# Nanobody substitutions at the surface of an MO25-like protein

The target was the MO25-like protein of Aegilops tauschii subsp. strangulata.

Target sequence, possibly a single domain: FFQLLGDILLERTNSSVMLRYVSSKENLIVLMNLLRDPSQPIQVEAFHIFKLFTANKNKPRDITSILVANKSKIIRFLNAFTLEKEDRVFESDKAQVLADVMAMKL

Starting nanobody, numbered sequentially along the chain: QVQLVESGGGLVRPGGSLRLSCAASGSSITGLDLGWYRQAPGKQRELVARINVLGGINYADSVKGRFTISRDNAKNAVYLQMNSLKPEDTAVYYCNARSMLRPGDQYWGQGTQVTVSS

Predicted structure:
Amino acid sequence: FFQLLGDILLERTNSSVMLRYVSSKENLIVLMNLLRDPSQPIQVEAFHIFKLFTANKNKPRDITSILVANKSKIIRFLNAFTLEKEDRVFESDKAQVLADVMAMKL
Amino acid sequence: QVQLVESGGGLVRPGGSLRLSCAASGSSITGLDLGWYRQAPGKQRELVARINVLGGINYADSVKGRFTISRDNAKNAVYLQMNSLKPEDTAVYYCNARSMLRPGDQYWGQGTQVTVSS
């Protein structure tokens, strides 16, 4: 599931598909539930897609509202979210997402 | 598969400006995060600027206000405008492209030398 979704979002001629995906509050809610999945591979794939929501420079207000309303839960999750094997790219991406979430305001 | 070629480096006096270009081939950069990194002799490669697929931009503190990253997806290129150059900016500058969704898919150019000296 995540592999196919990733392939569609990474299709380079379909940047409007990516923008539409990250503008949907329903998609965000699904991703946030998947971040809590007990399977770490699912959590990791969900995290990679979740990064797109926080990276969007022009977030719709309803997306921002959901992220702000869940700010403390997201921060707590990310602080506890570690990979067994050291991965500097993952830690860098996580740090960026934390910074973006901490700075969000309505 | 993406191939990256940097250009625009050279020798410039302190306070001068340079514009680096990175031409991509093989695939479109539209879906990729793009960045400029630099490495001075004896130092680790460090991030200079990154522009993500959704328009977010990050700069290293040492270059904020002086450097500007931009991307032109139609020309399959990324640029770094460097103003108010200092001797400390002397380094080999590398273009980087990566997938935000699949971080292991990274591509690097071979680099272009920037020397800031009297």
């Amino acid at each position: 599931f995540f592999q196919l979704l990733g392939d569609i979002l990474l299709e380079r001629t379909n940047s409007s598909v990516m923008l539409r995906y990250v503008s949907s509050k329903e998609n965000l809610i699904v991703l946030m539930n998947l971040l809590r999945d007990p399977s770490q591979p699912i959590q990791v794939e969900a995290f990679h897609i979740f990064k797109l929501f926080t990276a969007n420079k022009n977030k719709p207000r309803d997306i921002t509202s959901i992220l702000v309303a869940n700010k403390s839960k997201i921060i707590r999750f990310l602080n506890a979210f570690t990979l067994e094997k050291e991965d500097r790219v993952f830690e860098s991406d996580k740090a960026q997402v934390l910074a973006d979430v901490m700075a969000m305001k309505l | 598969q993406v191939q990256l070629v940097e250009s625009g480096g050279g020798l410039v006096r302190p306070g001068g400006s340079l514009r680096l270009s990175c031409a991509a081939s093989g695939s479109s950069i539209t879906g990729l995060d793009l960045g400029w990194y630099r490495q001075a002799p004896g130092k680790q490669r460090e991030l200079v600027a990154r522009i993500n697929v959704l328009g977010g931009i990050n700069y290293a503190d040492s270059v904020k206000g002086r450097f500007t990253i931009s991307r032109d997806n139609a020309k399959n290129a990324v640029y770094l405008q460097m103003n108010s150059l200092k001797p400390e900016d002397t380094a080999v500058y590398y273009c980087n492209a990566r997938s935000m969704l699949r971080p292991g898919d990274q591509y690097w150019g071979q680099g272009t030398q920037v020397t800031v000296s009297s």

All structures and changes in binding described here were computed, and none was measured.

## 1. Val53 to Pro

The first variant changed Val53 to Pro in the binder's CDR2, where valine had packed against the target's Met18. It was predicted to bind much more tightly and became the incumbent. Proline rested on the same methionine, while binder Arg102 lost a hydrogen bond to the backbone of target Gln3. These contacts did not explain the gain, though the proline ring may have held the loop in a suitable shape.

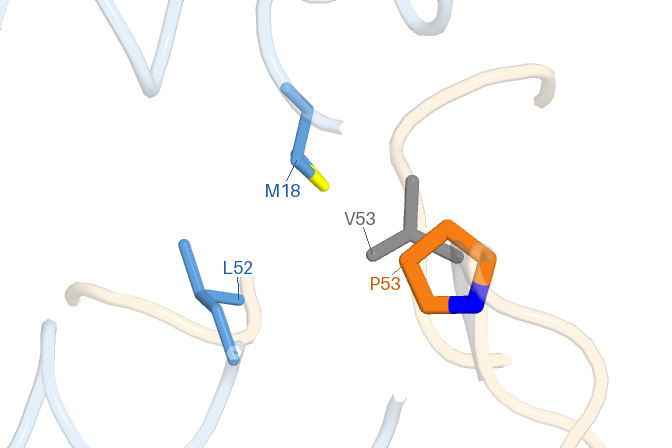
Val53 to Pro near target Met18 and Leu52, with the old side chain gray, the new one orange and target residues blue. Here and below, any dashes link polar atoms that lie close in one sampled model; only those that persist from model to model count as bonds in the text.

## 2. Asn52 to Thr, Pro53 to Tyr, Arg98 to Lys

In CDR2, Asn52 had hydrogen-bonded to the backbone of target Ala55, and Pro53 had lain against Met18. Arg98, in CDR3, had formed a salt bridge with target Asp93. Predicted binding was much weaker than the incumbent's, and no reliable pose emerged. Threonine and lysine may have missed the old polar partners, or tyrosine may have been too bulky, but the effects could not be separated.

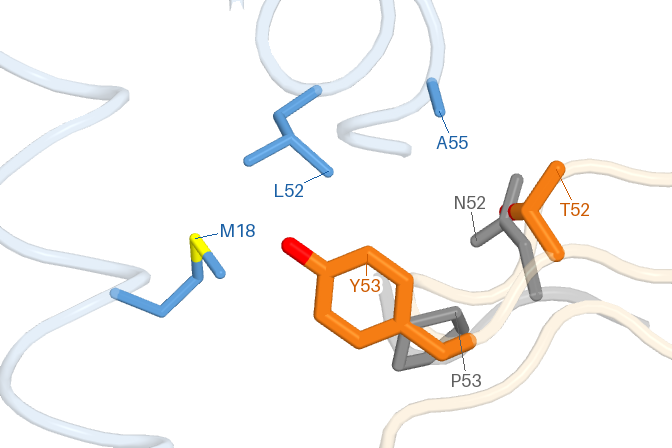
Pro53 to Tyr and Asn52 to Thr, with target Met18, Leu52 and Ala55.

## 3. Thr30 to His, Arg50 to His, Leu54 to Phe

Thr30 in CDR1 had only brushed target Arg12 and Ser15, and Arg50 in CDR2 had grazed Ser92, Asp93 and Gln96. Leu54, also in CDR2, had packed against target Met18, Leu19, Leu52, Ala55 and Asn56, with a backbone hydrogen bond to Lys57. The variant was predicted to bind much more weakly and could not be placed with confidence. Its extensive contacts made the leucine the likeliest costly loss.

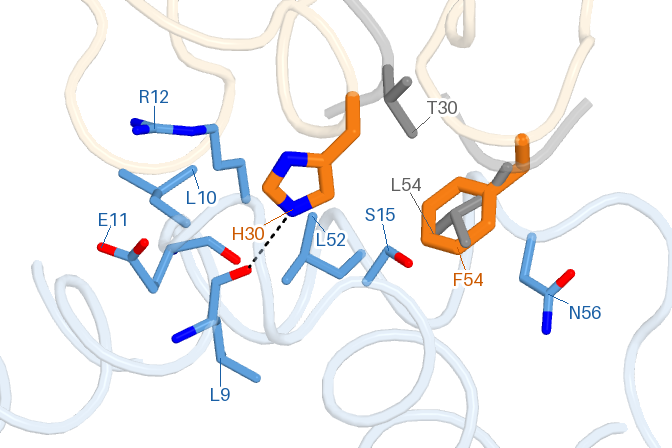
Leu54 to Phe and Thr30 to His, with target residues including Arg12, Ser15, Leu52 and Asn56.

## 4. Pro103 to Tyr

Pro103 in CDR3 had rested on the target's His48 and Val89. With tyrosine there, the nanobody was predicted to bind more weakly, so proline stayed. Tyrosine hydrogen-bonded to His48 and packed against it and Phe90, but left Val89. The new hydrogen bond perhaps failed to repay the loss of proline's compact fit and backbone restraint.

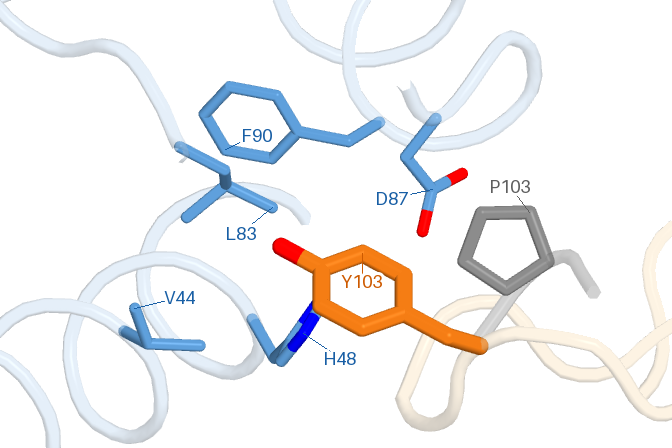
Pro103 to Tyr near target His48, Asp87 and Phe90, with the old binder laid onto the new pose.

## 5. Ser28 to Asn, Leu54 to Tyr, Asn58 to Thr

Ser28 in CDR1 had made glancing contact with target Arg12. In CDR2, Leu54 had filled the largely hydrophobic patch around target Met18 and Leu52, and Asn58 had hydrogen-bonded to Gln96. Much weaker binding was predicted, with no dependable pose. A large ring with a hydroxyl may have suited the patch poorly, and the shorter threonine may not have reached Gln96.

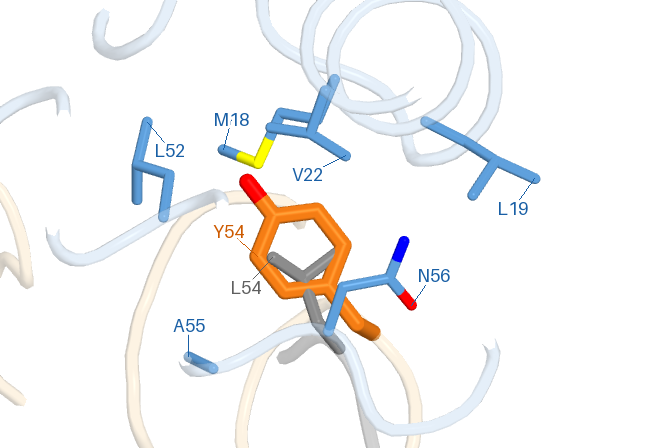
Leu54 to Tyr among target Met18, Leu19, Val22, Leu52, Ala55 and Asn56.

## 6. Ser27 to Phe, Thr30 to Ser

Both CDR1 residues had sat at the fringe of the interface, Ser27 skimming target Arg12 and Thr30 skimming Arg12 and Ser15. The variant was predicted to bind more tightly, and both substitutions entered the incumbent. Phe27 made no lasting contact with the target, and Ser30 only brushed Asn14 and Ser15. The contacts offered no explanation, and neither substitution could be credited alone.

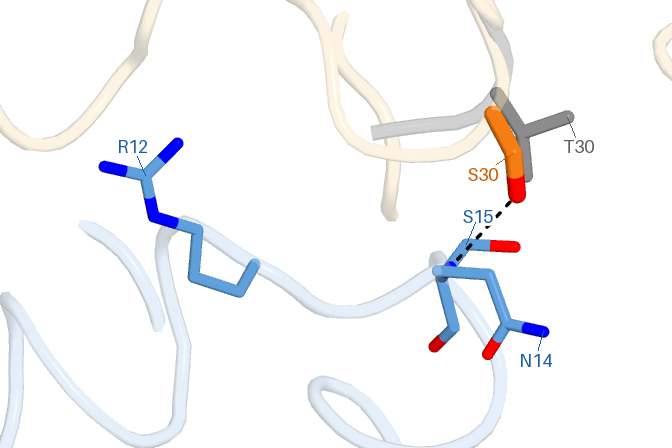
Thr30 to Ser beside target Arg12, Asn14 and Ser15.

## 7. Gly56 to Tyr

Gly56 in CDR2 had lightly touched target Ala55 and Lys57. This single substitution was predicted to weaken binding greatly and left the pose unresolved. Glycine needs little room and can adopt backbone angles that strain other residues, so tyrosine may have crowded the target or distorted the loop carrying Leu54.

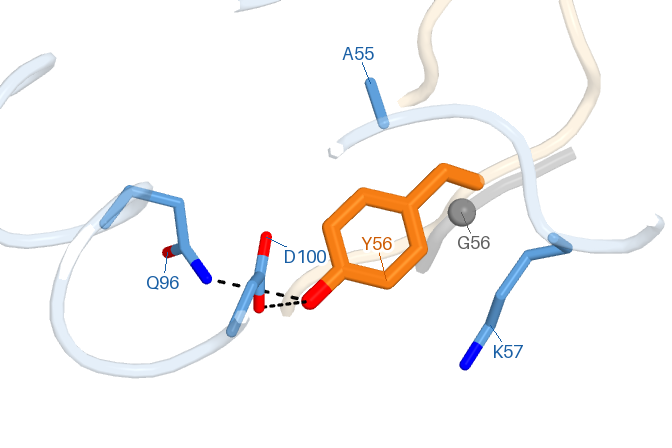
Gly56 to Tyr with target Ala55, Lys57, Gln96 and Asp100.

## 8. Pro53 to Ser, Leu54 to Ser

These CDR2 neighbours had shared the target's Met18, and in the current incumbent Leu54 also reached Val22 alongside its earlier partners. The double serine variant was predicted to bind far more weakly, and its placement was uncertain. Two small polar side chains probably buried too little of this nonpolar surface.

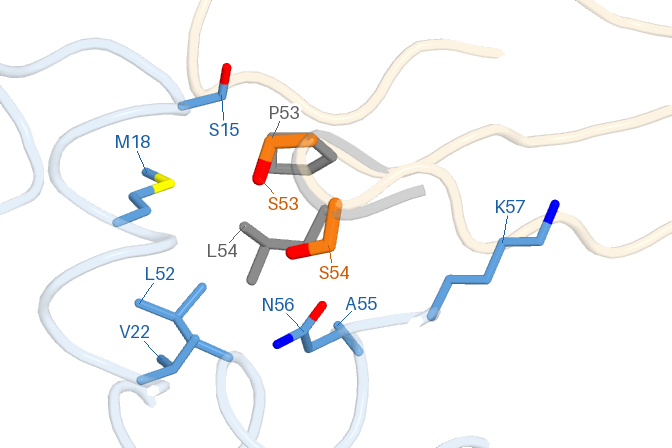
Leu54 to Ser and Pro53 to Ser near target Met18, Val22 and Leu52, with the variant laid onto the earlier design's pose.

## 9. Gly31 to Ile, Ser99 to Asn, Gly104 to Thr

Gly31 in CDR1 had grazed target Thr13, Asn14, Ser15 and Met18, while Ser99 and Gly104 in CDR3 had no consistent partners. Tighter binding was predicted, and the variant became the incumbent. Ile31 packed against target Thr13, Asn14 and Met18, Asn99 against Leu10, and Thr104 against Val89. Elsewhere in the binder, Met100 gained packing on target Ala55, and Arg102 a salt bridge with Glu45. Together, the larger side chains probably filled unused space around the existing interface.

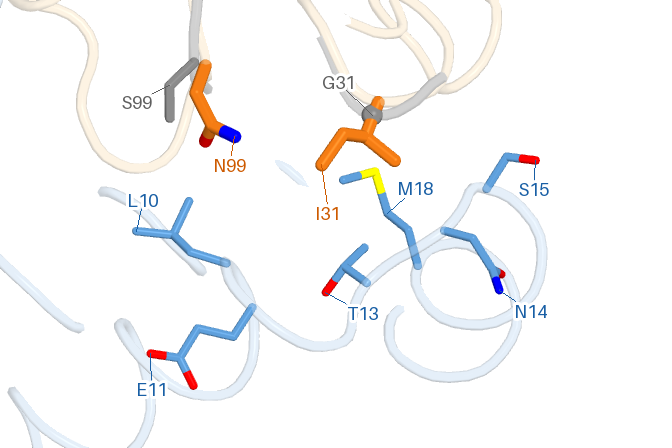
Gly31 to Ile and Ser99 to Asn, with target Leu10, Thr13, Asn14 and Met18.

## 10. Arg98 to His

Arg98 in CDR3 had paired with the target's Asp93. The histidine variant was predicted to bind much more weakly than the incumbent. His98 made only faint contact with Val89 and Asp93, and binder Met100 lost its packing on Ala55. Shorter than arginine and mostly uncharged at neutral pH, histidine apparently could not sustain the salt bridge.

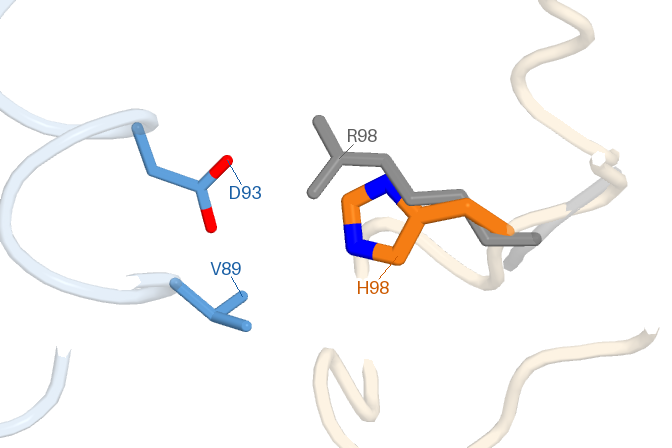
Arg98 to His beside target Val89 and Asp93.

## 11. Leu54 to Val, Gly55 to Tyr, Arg102 to Leu

In CDR2, Leu54 had occupied its hydrophobic patch and Gly55 had just reached target Lys57. Arg102 in CDR3 had formed salt bridges with target Asp7 and Glu45 and packed on Leu10. Predicted binding fell sharply, and no trustworthy pose was found. Possible causes included valine's shorter reach, tyrosine's bulk and the removal of a positive charge from two acidic partners.

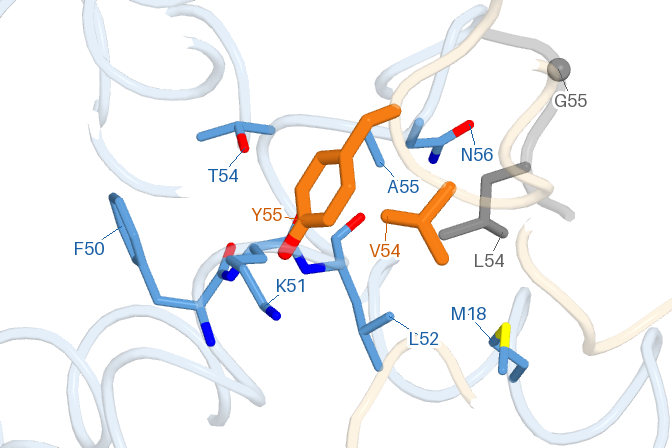
Leu54 to Val and Gly55 to Tyr near target Met18, Leu52, Ala55 and Asn56, with the variant laid onto the earlier design's pose.

## 12. Leu54 to Phe, Gly56 to Glu, Pro103 to Ser

Leu54 had lain between target Met18 and Leu52, Gly56 had skirted Ala55 and Lys57, and Pro103 had covered His48 and Val89. The variant was predicted to bind much more weakly, without a well-defined pose. Glutamate might have paired with Lys57, but any such benefit was presumably outweighed by altered packing or loop shape.

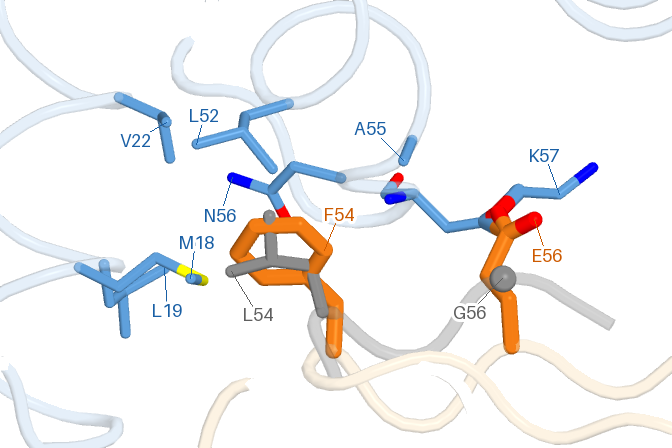
Leu54 to Phe and Gly56 to Glu, with target Met18, Leu52, Ala55 and Lys57.

## 13. Leu54 to Met, Pro103 to Ala

These substitutions were nonpolar replacements for Leu54, in the patch around target Met18, and Pro103, against target His48 and Val89. The prediction was for much weaker binding. Met54 kept all of leucine's contacts except Val22, while Ala103 only brushed Val89. Binder Ile31 gained target Leu10, but Asn52 and Met100 stopped packing on Ala55, and Arg102 lost Glu45. The fit seemed to have loosened along both CDR2 and CDR3, and either substitution could have been responsible.

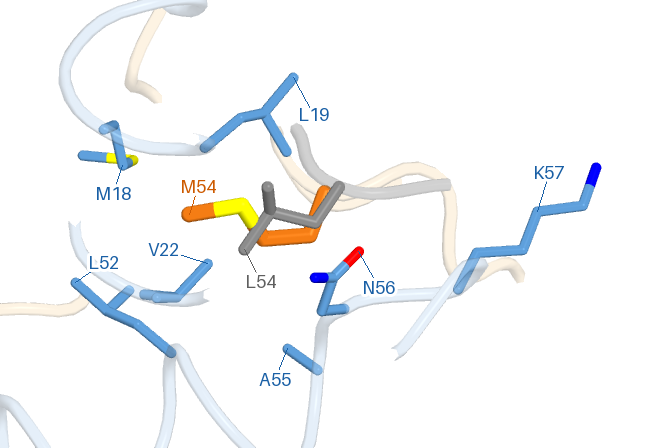
Leu54 to Met among target Met18, Leu19, Val22, Leu52, Ala55, Asn56 and Lys57.

## 14. Met100 to Tyr, Thr104 to Tyr

In CDR3, Met100 had packed against target Lys51, Leu52 and Ala55, with a backbone hydrogen bond to Lys51, and Thr104 had rested on Val89. The variant was predicted to bind more weakly. Tyr100 preserved methionine's contacts, and Tyr104 kept Val89 while adding packing and a hydrogen bond with Asp87. Binder Leu54, however, lost its packing on Ala55, so the added bulk may have displaced CDR2.

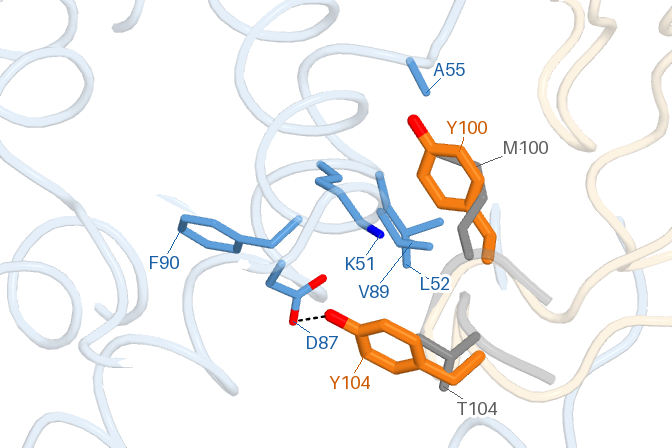
Met100 to Tyr and Thr104 to Tyr, with target Lys51, Leu52, Ala55, Asp87 and Val89.

## 15. Pro103 to His

Histidine replaced the CDR3 proline that had packed on target His48 and Val89. The nanobody was predicted to bind more weakly. His103 kept both partners, added Asp87, and hydrogen-bonded to His48 and Asp87. Yet binder Met100 lost target Ala55, Arg102 lost Glu45, and Arg98 came close to the similarly charged Lys51. As with tyrosine, local gains may have come at the expense of the loop shape that proline supported.

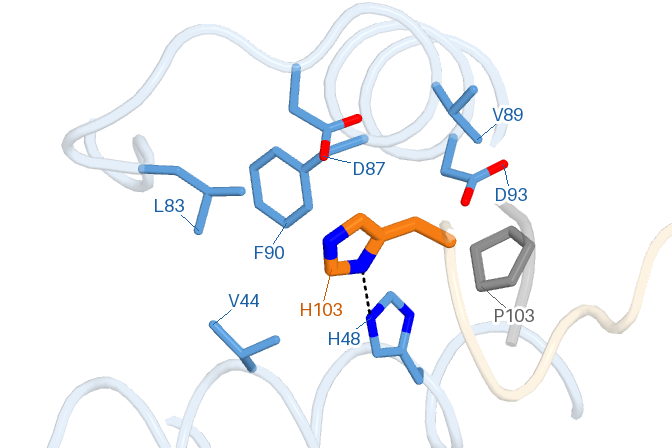
Pro103 to His near target His48, Asp87, Val89 and Phe90.

## 16. Leu54 to Tyr, Asn99 to Tyr, Thr104 to Tyr

Leu54 had filled the patch around target Met18, while Asn99 and Thr104 had packed on Leu10 and Val89, respectively. The variant was predicted to bind far more weakly. Tyr99 kept Leu10 and Tyr104 again added Asp87, but Tyr54 retained only Met18 and Ala55, losing the backbone bond to Lys57. Binder Asn52 also let go of Ala55, and Pro53 of Met18. This pattern suggested that Tyr54 had pushed CDR2 out of place.

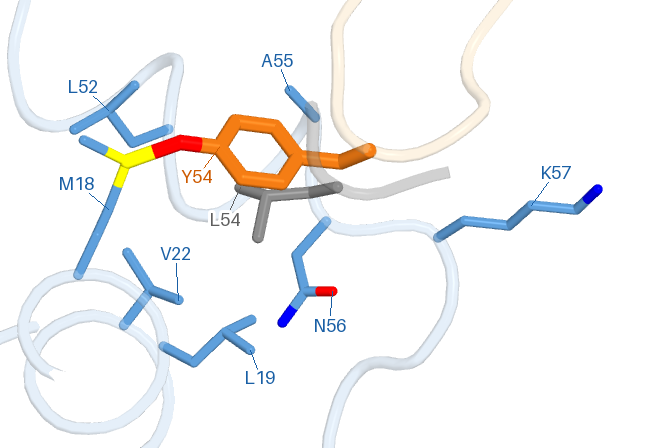
Leu54 to Tyr with target Met18, Leu19, Val22, Leu52, Ala55, Asn56 and Lys57.

## The resulting design and what the target favors

The best design was variant 9, carrying Ser27 to Phe, Thr30 to Ser, Gly31 to Ile, Val53 to Pro, Ser99 to Asn and Gly104 to Thr. It was predicted to bind much more tightly than the starting nanobody, with moderate confidence in the modelled interface.

Final sequence: QVQLVESGGGLVRPGGSLRLSCAASGFSISILDLGWYRQAPGKQRELVARINPLGGINYADSVKGRFTISRDNAKNAVYLQMNSLKPEDTAVYYCNARNMLRPTDQYWGQGTQVTVSS

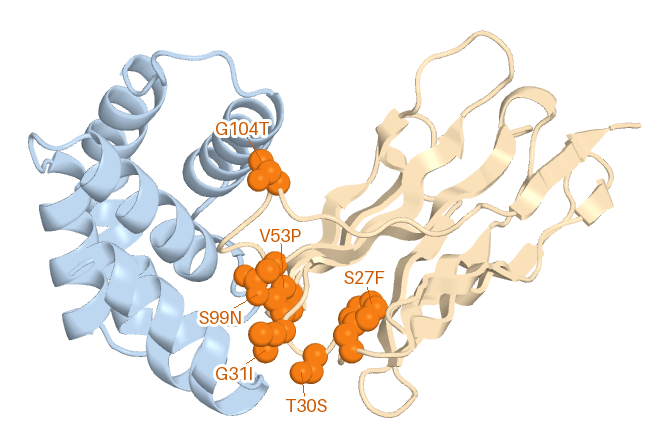
The final complex, with the target pale blue, the binder pale orange and side chains differing from the start as orange spheres.

The predictions favored close nonpolar packing on the target's helices. In the binder's CDR2, that meant Pro53 on target Met18 and Leu54 in the adjoining patch, supported by hydrogen bonds from Asn52 to Ala55 and Asn58 to Gln96. Every variant lacking Leu54 had much weaker predicted binding, although that position was never changed alone.

In CDR3, Met100 covered target Lys51, Leu52 and Ala55, and the untested Leu101 packed against Leu9, Leu10, His48, Ile49 and Leu52. Proline was preferred at binder position 103. Long, positive side chains suited the target's acidic residues, with Arg98 reaching Asp93 and Arg102 reaching Asp7 and Glu45.

Around this core, the predictions favored the moderate enlargement provided jointly by binder Ile31, Asn99 and Thr104. They argued against aromatic or small replacements for Leu54, bulk at Gly56, histidine at 98, and trading Pro103 for extra hydrogen bonds.